# Design review: a minibinder for cytochrome c from a Deltaproteobacteria bacterium

Target sequence: MRKLRMIAAAVLVSGVAGAANAGRPDPLAGEALAKVECAACHGLDGISLVAAYPNLRGQKVKYIIQQLENFRSGERKSPELMNPVASRLSDDDIKNLAAFFSGLGQEEQKANAQ

Starting binder sequence: QNYNIFMSLSPDPKHRRLMGEALLQQIQAFAKKYSDLKEFTDDKKNLIKSFKKLVKNPDATKKDLLDFLDKYSDLRKKVLAERKKEEQ

A model of the two together, with the target as the first chain:
């Protein structure tokens, strides 16, 4: 039972390794979540055909993150749609969704940049 | 409308109704936008009928919703691929 407290120093080293895994975007996890939470309004391909709901296909990562955070906090108002949706999202969920939608249509984006 | 297919996503009946109405609007807009692609007319009609039945089904599950969304996504991919061939 004695000296398990010394393991805390080794955990700091392990914590650095864990931090290297934390925060990495996972667009496959984002796709799975988007199918359930987002696709009904925004399209799984990120294209909305209804004017009330914006396209998300190829939108910038930082913009998606900021808007989902703003909806989650209530700073951006959508009390019947986006505020309830965003209120259930973790920080990792937001990063994964941003990675998924921003990556859609990459071939189109590269062609247009040339 | 029952909208039980959205129960696992929202306990709020108003939110479930808004989600169902939004998805129906998307499918109808899709069918209208690509109505000139006649080879998909029956597929688009059947998709709309299937969704309307699904939202009325009191026993509908999250799996039923996901299966429907897969069908819609697959049809949407086929239609967009055909449109892209015509534009080349």
């Amino acid at each position: 039972m004695r000296k398990l407290r010394m393991i805390a120093a080794a955990v700091l080293v392990s914590g650095v390794a864990g931090a290297a895994n934390a925060g990495r975007p996972d667009p496959l996890a984002g796709e799975a979540l988007a199918k359930v939470e987002c696709a009904a309004c925004h399209g799984l391909d990120g294209i909305s055909l209804v004017a009330a709901y914006p396209n998300l296909r190829g939108q910038k990562v930082k913009y998606i993150i900021q808007q989902l955070e703003n909806f989650r906090s209530g700073e951006r108002k959508s009390p019947e749609l986006m505020n309830p949706v965003a209120s259930r999202l973790s920080d990792d969920d937001i990063k994964n969704l941003a990675a998924f939608f921003s990556g859609l249509g990459q071939e189109e984006q590269k062609a247009n940049a040339q | 409308q029952n909208y039980n297919i959205f129960m696992s996503l929202s306990p709020d009946p108003k939110h479930r109704r808004l989600m169902g109405e939004a998805l129906l609007q998307q499918i109808q807009a899709f069918a209208k936008k690509y109505s000139d692609l006649k080879e998909f007319t029956d597929d688009k009609k059947n998709l709309i009928k299937s969704f309307k039945k699904l939202v009325k089904n009191p026993d509908a599950t999250k799996k039923d919703l996901l299966d429907f969304l897969d069908k819609y996504s697959d049809l949407r991919k086929k239609v967009l691929a055909e449109r892209k061939k015509e534009e080349q």

The site on this cytochrome c includes a helical stretch running from Lys35 to His42, a loop carrying Leu44, Asp45, Ile47 to Val50 and Tyr53, and a patch between Glu80 and Arg88. Every complex described here is modelled, and every binding outcome is a prediction drawn from those models rather than a measurement.

The 88-residue starting binder lays helix 1 across the site, from target Glu80 past Ala40 to Leu49. Its helix 3 meets target Lys35, Val36 and the loop around Asp45, while a loop near its N-terminus reaches target Val36 and Arg88. Each variant is made from the current lead, which is initially the starting design.

## 1. K14H+L23K

The model says K14H+L23K greatly weakens the interface with the target. In the current lead, binder Lys14 forms a salt bridge with target Glu80, and binder Leu23, also on helix 1, rests on target Ala40. The variant cannot be placed reliably, so its contacts are unknown. Burying a lysine against a small nonpolar residue could be costly, but the pair does not isolate either substitution, and both are dropped.

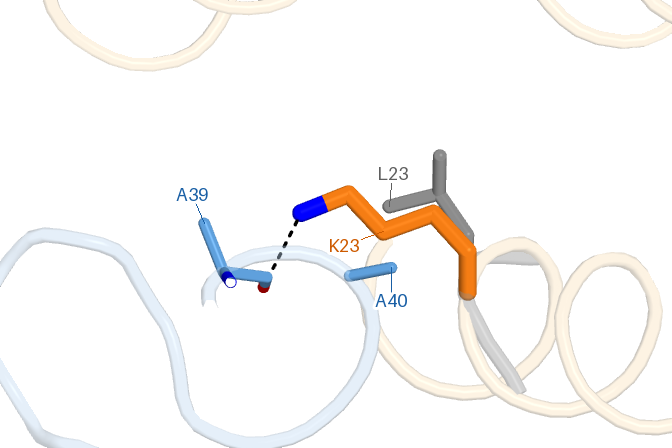
L23K is shown beside target Ala39 and Ala40, with the old side chain gray, the new one orange and the target residues blue. In every panel, a dashed line is a polar contact in that particular model; the discussion ignores those that don't recur across predictions.

## 2. L9F+A29L

For L9F+A29L, the predicted binding verdict is neutral. In the binder's loop, Phe9 keeps the leucine's contact with target Val36 and its backbone hydrogen bond to Arg88. On helix 1, Leu29 reaches target Val50 as well as Leu49, and binder His15 and Gln25 pick up target Leu81 and Val50, respectively. The larger side chains seem to fit without any net benefit, so the lead stands.

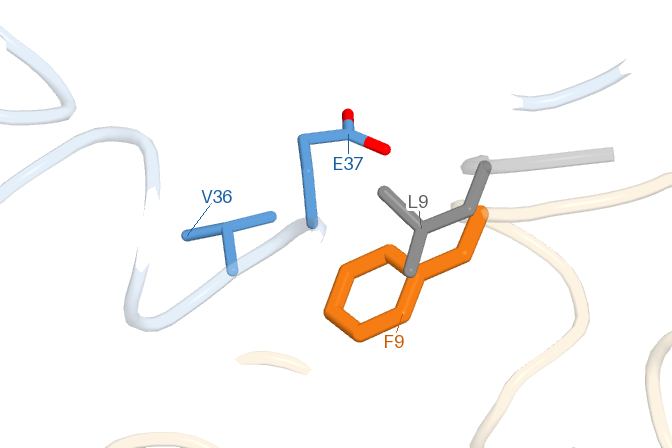
L9F is shown with target Val36 and Glu37.

## 3. R76E+L80I

Following R76E+L80I, the target is expected to be bound less well than by the current lead. Binder Arg76, on helix 3, pairs with target Asp45, hydrogen-bonds to the Ile47 backbone and lies against Leu49. Glutamate keeps none of this, and binder Ile80 loses the leucine's glancing contact with Asp45. Binder Phe30 also leaves target Leu49, although binder Leu23 gains a backbone hydrogen bond with target Ala40. Placing an acid near Asp45 is a plausible cause, though it is not tested alone. Neither substitution is kept.

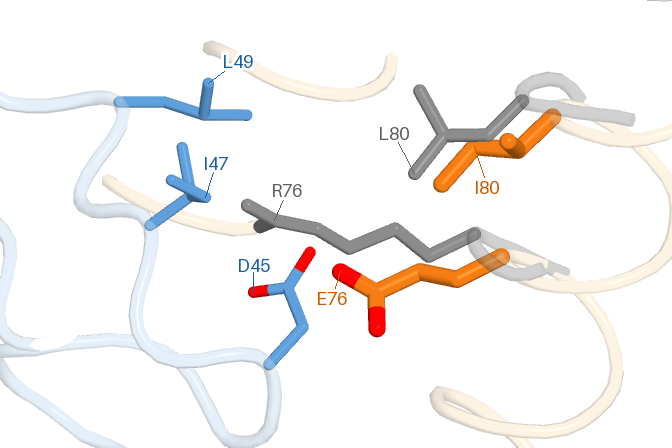
R76E+L80I is shown with target Asp45, Ile47 and Leu49.

## 4. Q26E

With Q26E in place, predicted binding is far weaker than for the current lead. Binder Gln26, on helix 1, hydrogen-bonds to target Ser48 and the backbones of Cys41 and Leu49, while leaning on Val50. The variant yields no trustworthy bound arrangement and is discarded. Glutamate has nearly the same shape as glutamine but lacks the amide's hydrogen-bond donor, so it probably breaks this network and buries a charge as well.

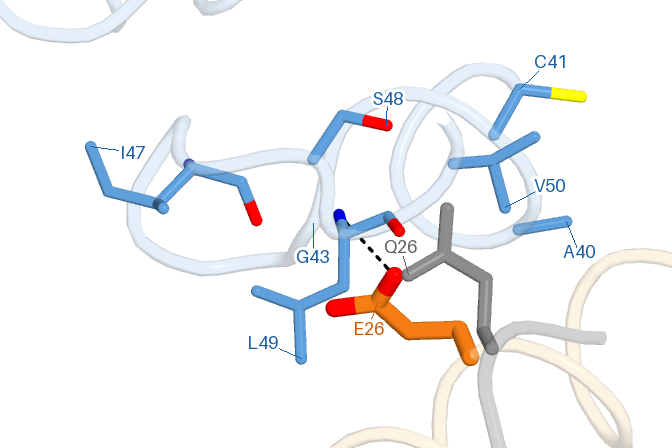
Q26E is shown among target Ala40, Cys41, Gly43, Ile47, Ser48, Leu49 and Val50.

## 5. F30R

Set against the current lead, F30R is predicted to bind worse. Binder Phe30, on helix 1, sits against target Leu49. Arginine preserves that contact and adds a salt bridge to target Asp45 and a hydrogen bond to the Ile47 backbone. However, binder Arg76 loses its own bond to Ile47, and binder Lys62 leaves target Val36. The two arginines may be competing for the same partners, and Phe30 stays.

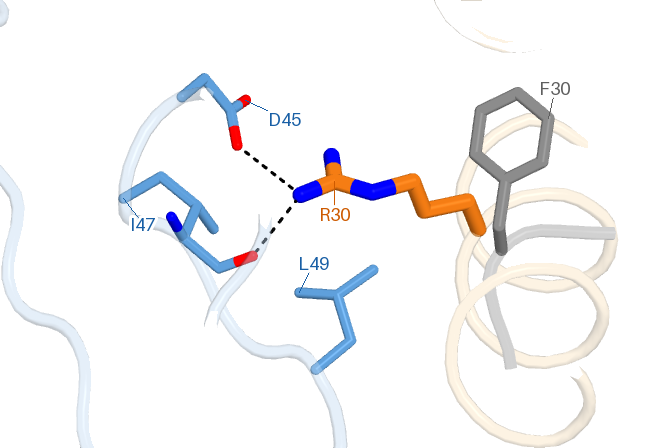
F30R is shown with target Asp45, Ile47 and Leu49.

## 6. L18P

According to the model, L18P weakens the interface. Proline at binder position 18 still contacts target Glu80 and Leu81, but the salt bridge from binder Lys14 to Glu80 disappears. Proline lacks the backbone NH that a helix uses for hydrogen bonding, so distortion of helix 1 is a reasonable inference. The lead keeps Leu18.

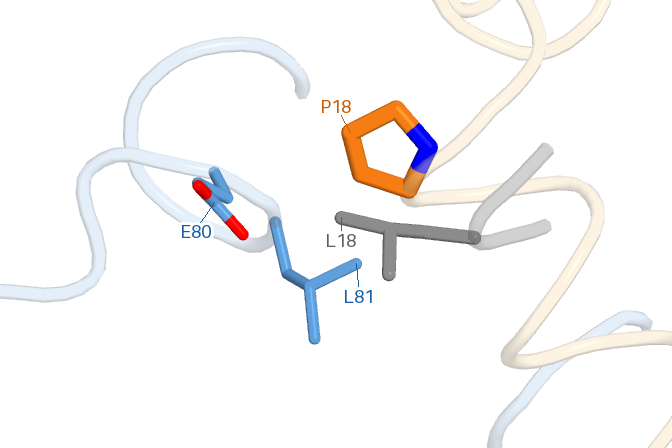
L18P is shown with target Glu80 and Leu81.

## 7. F30W

The computed verdict on F30W is unfavorable. Binder Trp30 meets target Leu49 as phenylalanine does, and the contacts offer no explanation for the drop. Since arginine also fares worse here, this helix 1 position may be poorly suited to longer side chains bearing polar groups. The substitution is dropped.

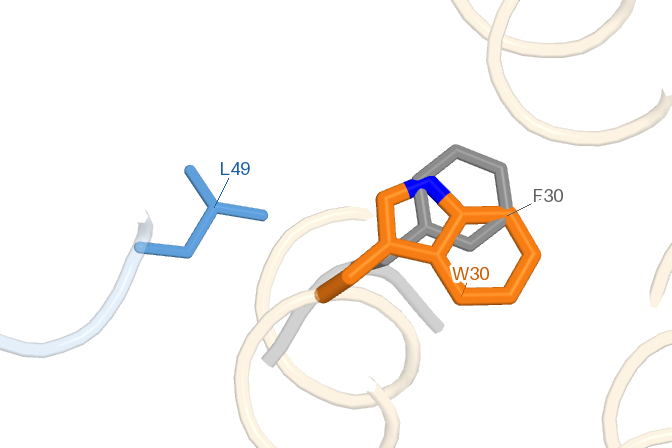
F30W is shown with target Leu49.

## 8. L9D+A22W

After L9D+A22W, the target is predicted to be bound far worse than by the current lead. Binder Leu9 normally touches target Val36, and binder Ala22, on helix 1, faces target Tyr53. The model finds no dependable placement for the variant. Tryptophan may be too large for the alanine's space, or aspartate may be unwelcome near target Val36 and Glu37. The effects cannot be separated, and neither substitution goes forward.

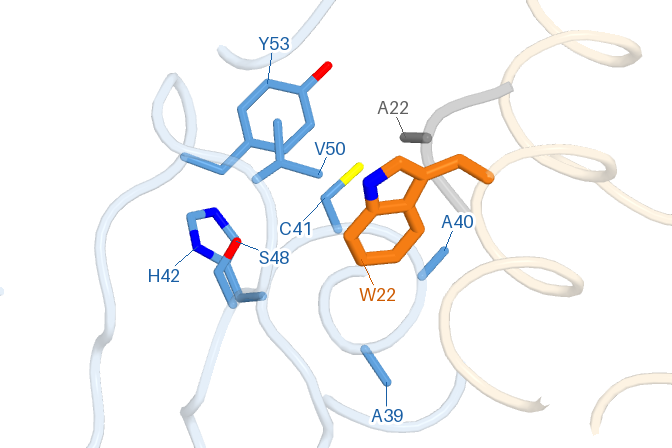
A22W is shown among target Ala39, Ala40, Cys41, His42, Ser48, Val50 and Tyr53.

## 9. A22V+A29F

With A22V+A29F in place, modelled binding is far weaker than for the current lead. Both helix 1 alanines, which contact target Tyr53 and Leu49 respectively, become bulkier, and no reliable complex results. Binder position 29 accepts leucine in variant 2, whereas both variants that enlarge position 22 fare very badly. This suggests tight space at 22, although Phe29 could contribute. Both alanines remain.

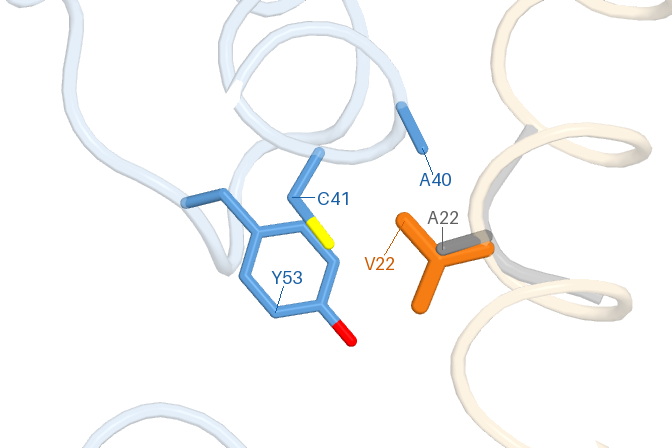
A22V is shown with target Ala40, Cys41 and Tyr53.

## 10. K14R

Compared with the current lead, K14R is equivalent in predicted binding. Binder Lys14 pairs with target Glu80, while arginine makes no lasting contact with the target. That salt bridge therefore seems dispensable, as solvent-exposed ion pairs often are, which makes its loss an unlikely explanation for variants 1 and 6. Lys14 is retained.

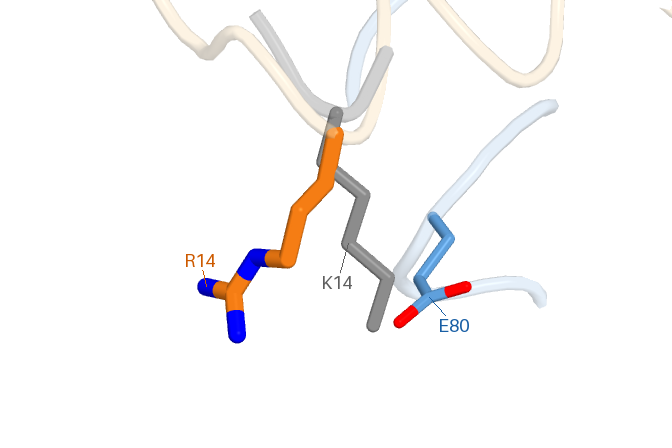
K14R is shown with target Glu80.

## 11. K62M

The model says K62M leaves the interface intact, with about the same binding. On binder helix 3, methionine rests on target Val36 as lysine does. The contact presumably uses the lysine's hydrocarbon stem and has little need of its charge. The lead is unchanged.

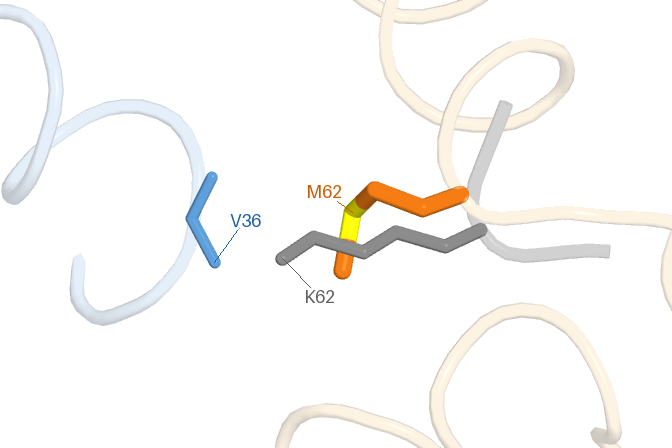
K62M is shown with target Val36.

## 12. M19K

For M19K, the predicted binding verdict is favorable. Binder Met19, on helix 1, only grazes target Ala40, whereas lysine forms a salt bridge with target Glu37 and a hydrogen bond to its backbone. Giving this acid a partner appears to outweigh the contacts lost on helix 3, where binder Lys62 leaves target Val36 and binder Leu66 leaves target Lys35. This variant becomes the current lead.

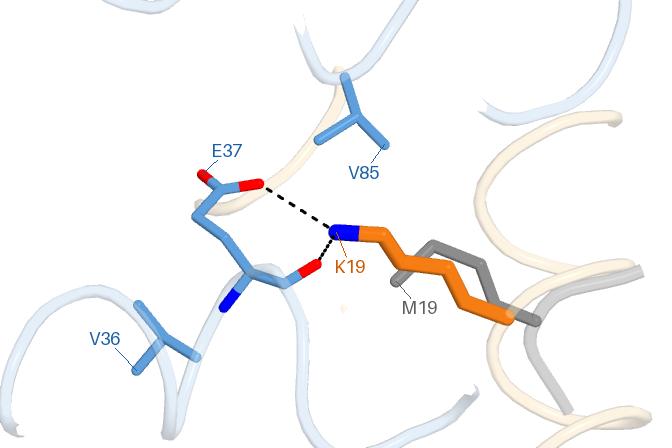
M19K is shown with target Val36, Glu37 and Val85.

## 13. R76Y

Following R76Y, the target is expected to be bound better than by the current lead. Binder position 76 gives up its salt bridge to target Asp45 and its contacts with Ile47 and Leu49. The tyrosine instead lies against target Leu44 and Asp45 and hydrogen-bonds to Asp45. Binder Tyr72 and Ser73 also meet Leu44, while binder Phe30 leaves Leu49.

A positive charge is evidently not required here. Arginine and tyrosine can both donate a hydrogen bond to Asp45, unlike glutamate, and the ring may help seat helix 3 on Leu44. R76Y joins M19K in the lead.

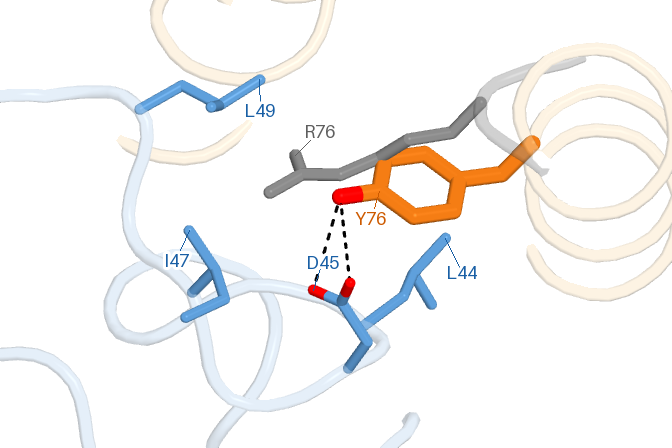
R76Y is shown with target Leu44, Asp45, Ile47 and Leu49.

## 14. L9S+S73D

With L9S+S73D in place, predicted binding is stronger than for the current lead. In the binder's loop, Ser9 loses the contact with target Val36 but keeps the backbone hydrogen bond to Arg88. On helix 3, Asp73 touches target Leu44 as serine does.

Elsewhere, binder Lys19 gains a hydrogen bond to the target Val36 backbone, binder Ala22 reaches target Cys41, and binder Lys62 returns to Val36, while binder Tyr76 leaves Leu44. This suggests a small resettling of the interface, for which neither substitution can be credited alone. Both are carried forward.

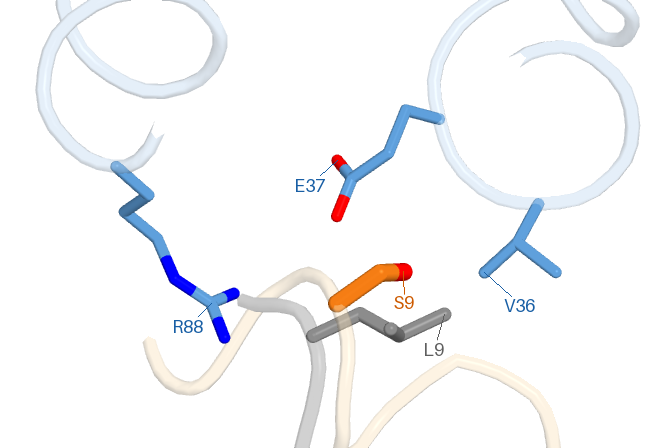
L9S is shown with target Val36, Glu37 and Arg88.

## 15. Y72T

Set against the current lead, Y72T is computed to bind worse. Binder Tyr72, on helix 3, covers target Leu44, while the shorter threonine makes no persistent contact. Binder Asp73 also loses Leu44, and binder Tyr76 loses its hold on target Asp45. New contacts from binder Ser9 to target Glu37 and from binder Phe30 to target Leu49 do not compensate. The ring probably steadies this part of the helix on the target loop, and Tyr72 stays.

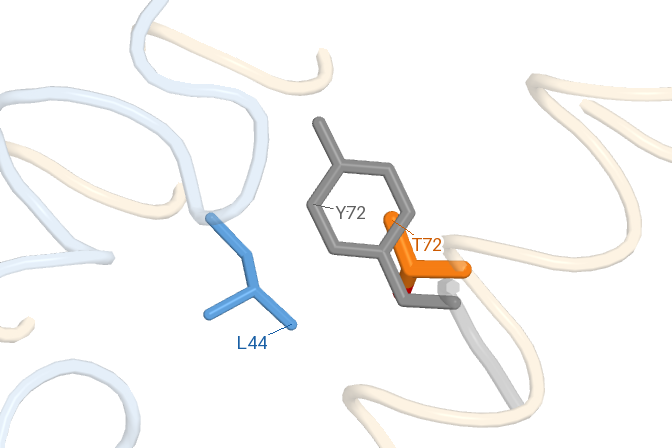
Y72T is shown with target Leu44.

## 16. L66I+E86Q

In the model, L66I+E86Q leaves the interface about as strong as before. On binder helix 3, Ile66 makes fuller contact with target Val36 than leucine does, while position 86 has no stable target contact with either side chain. Binder Lys19 loses its hydrogen bond to the Val36 backbone. The pair is not adopted.

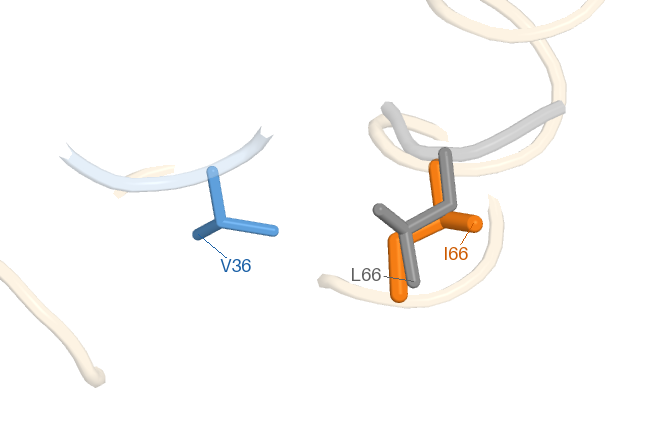
L66I is shown with target Val36.

## 17. L66I

For L66I alone, the computed verdict is neutral. Binder Ile66 again settles against target Val36, and this time binder Lys19 keeps its hydrogen bond. The added packing thus seems worth little even when nothing is lost elsewhere. The lead keeps Leu66.

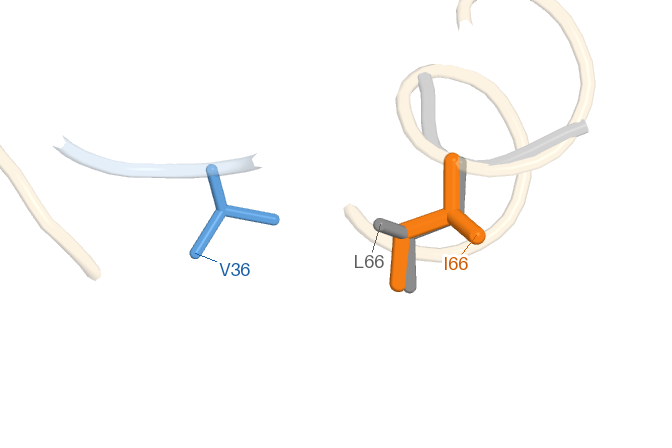
The single substitution L66I is shown beside target Val36.

## 18. K49E

Following K49E, the target is predicted to be bound about as well as by the current lead. Binder position 49 lies on helix 2, and neither lysine nor glutamate engages the target, which probably explains why the charge reversal is tolerated. Binder Leu69 gains a contact with target Leu44 without evident benefit. The substitution is not kept.

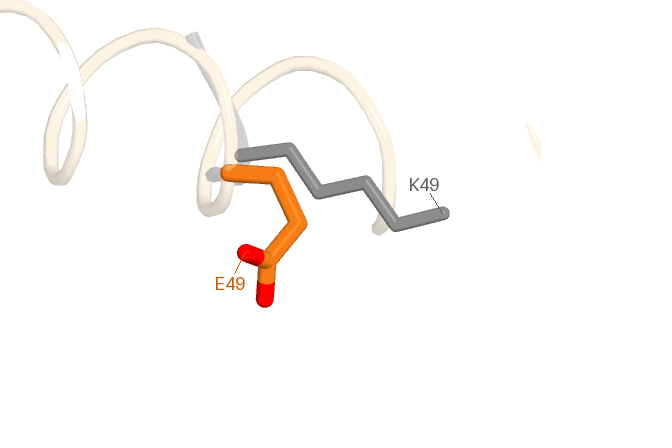
K49E is shown with no target residue close enough to be drawn.

## The final design

The best design overall carries L9S+M19K+S73D+R76Y. It is predicted to bind far better than the starting design, and its interface is modelled with confidence.

Final binder sequence: QNYNIFMSSSPDPKHRRLKGEALLQQIQAFAKKYSDLKEFTDDKKNLIKSFKKLVKNPDATKKDLLDFLDKYDDLYKKVLAERKKEEQ

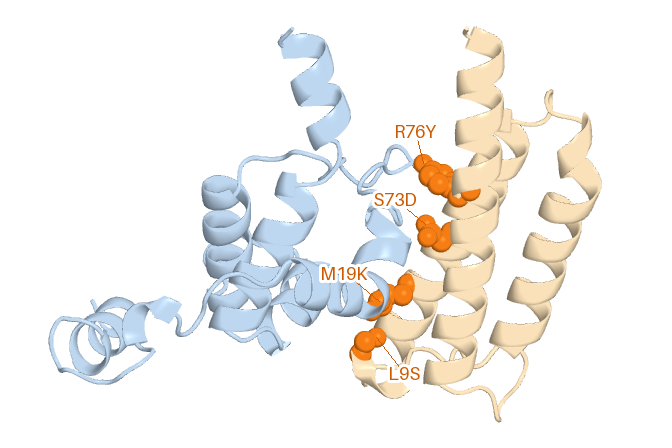
The final complex is shown with the target pale blue, the binder pale orange and the side chains that differ from the start as orange spheres.

## What this target wants from a binder

On binder helix 1, the predictions favor glutamine at 26, where its amide links target Cys41, Ser48 and Leu49, and lysine at 19, opposite target Glu37. They also favor keeping a small alanine at 22 and a nonpolar leucine at 23, although that evidence comes from paired substitutions. Leucine is preferred to proline at 18, and phenylalanine to arginine or tryptophan at 30.

On binder helix 3, they favor tyrosine at 72 to cover target Leu44 and tyrosine at 76 to hydrogen-bond with target Asp45. Binder Ser9 and Asp73 are favored as a pair, with the loop holding target Arg88 through a backbone hydrogen bond. Arginine at binder position 14, glutamate at 49, methionine at 62 and isoleucine at 66 make little predicted difference.

The clearest thing to avoid is an acid at binder position 26. Extra bulk at 22, a charge at 23 and an acid facing target Asp45 are also suspect. Added contacts do not by themselves improve predicted binding, particularly when a new side chain reaches for target groups that the binder already engages.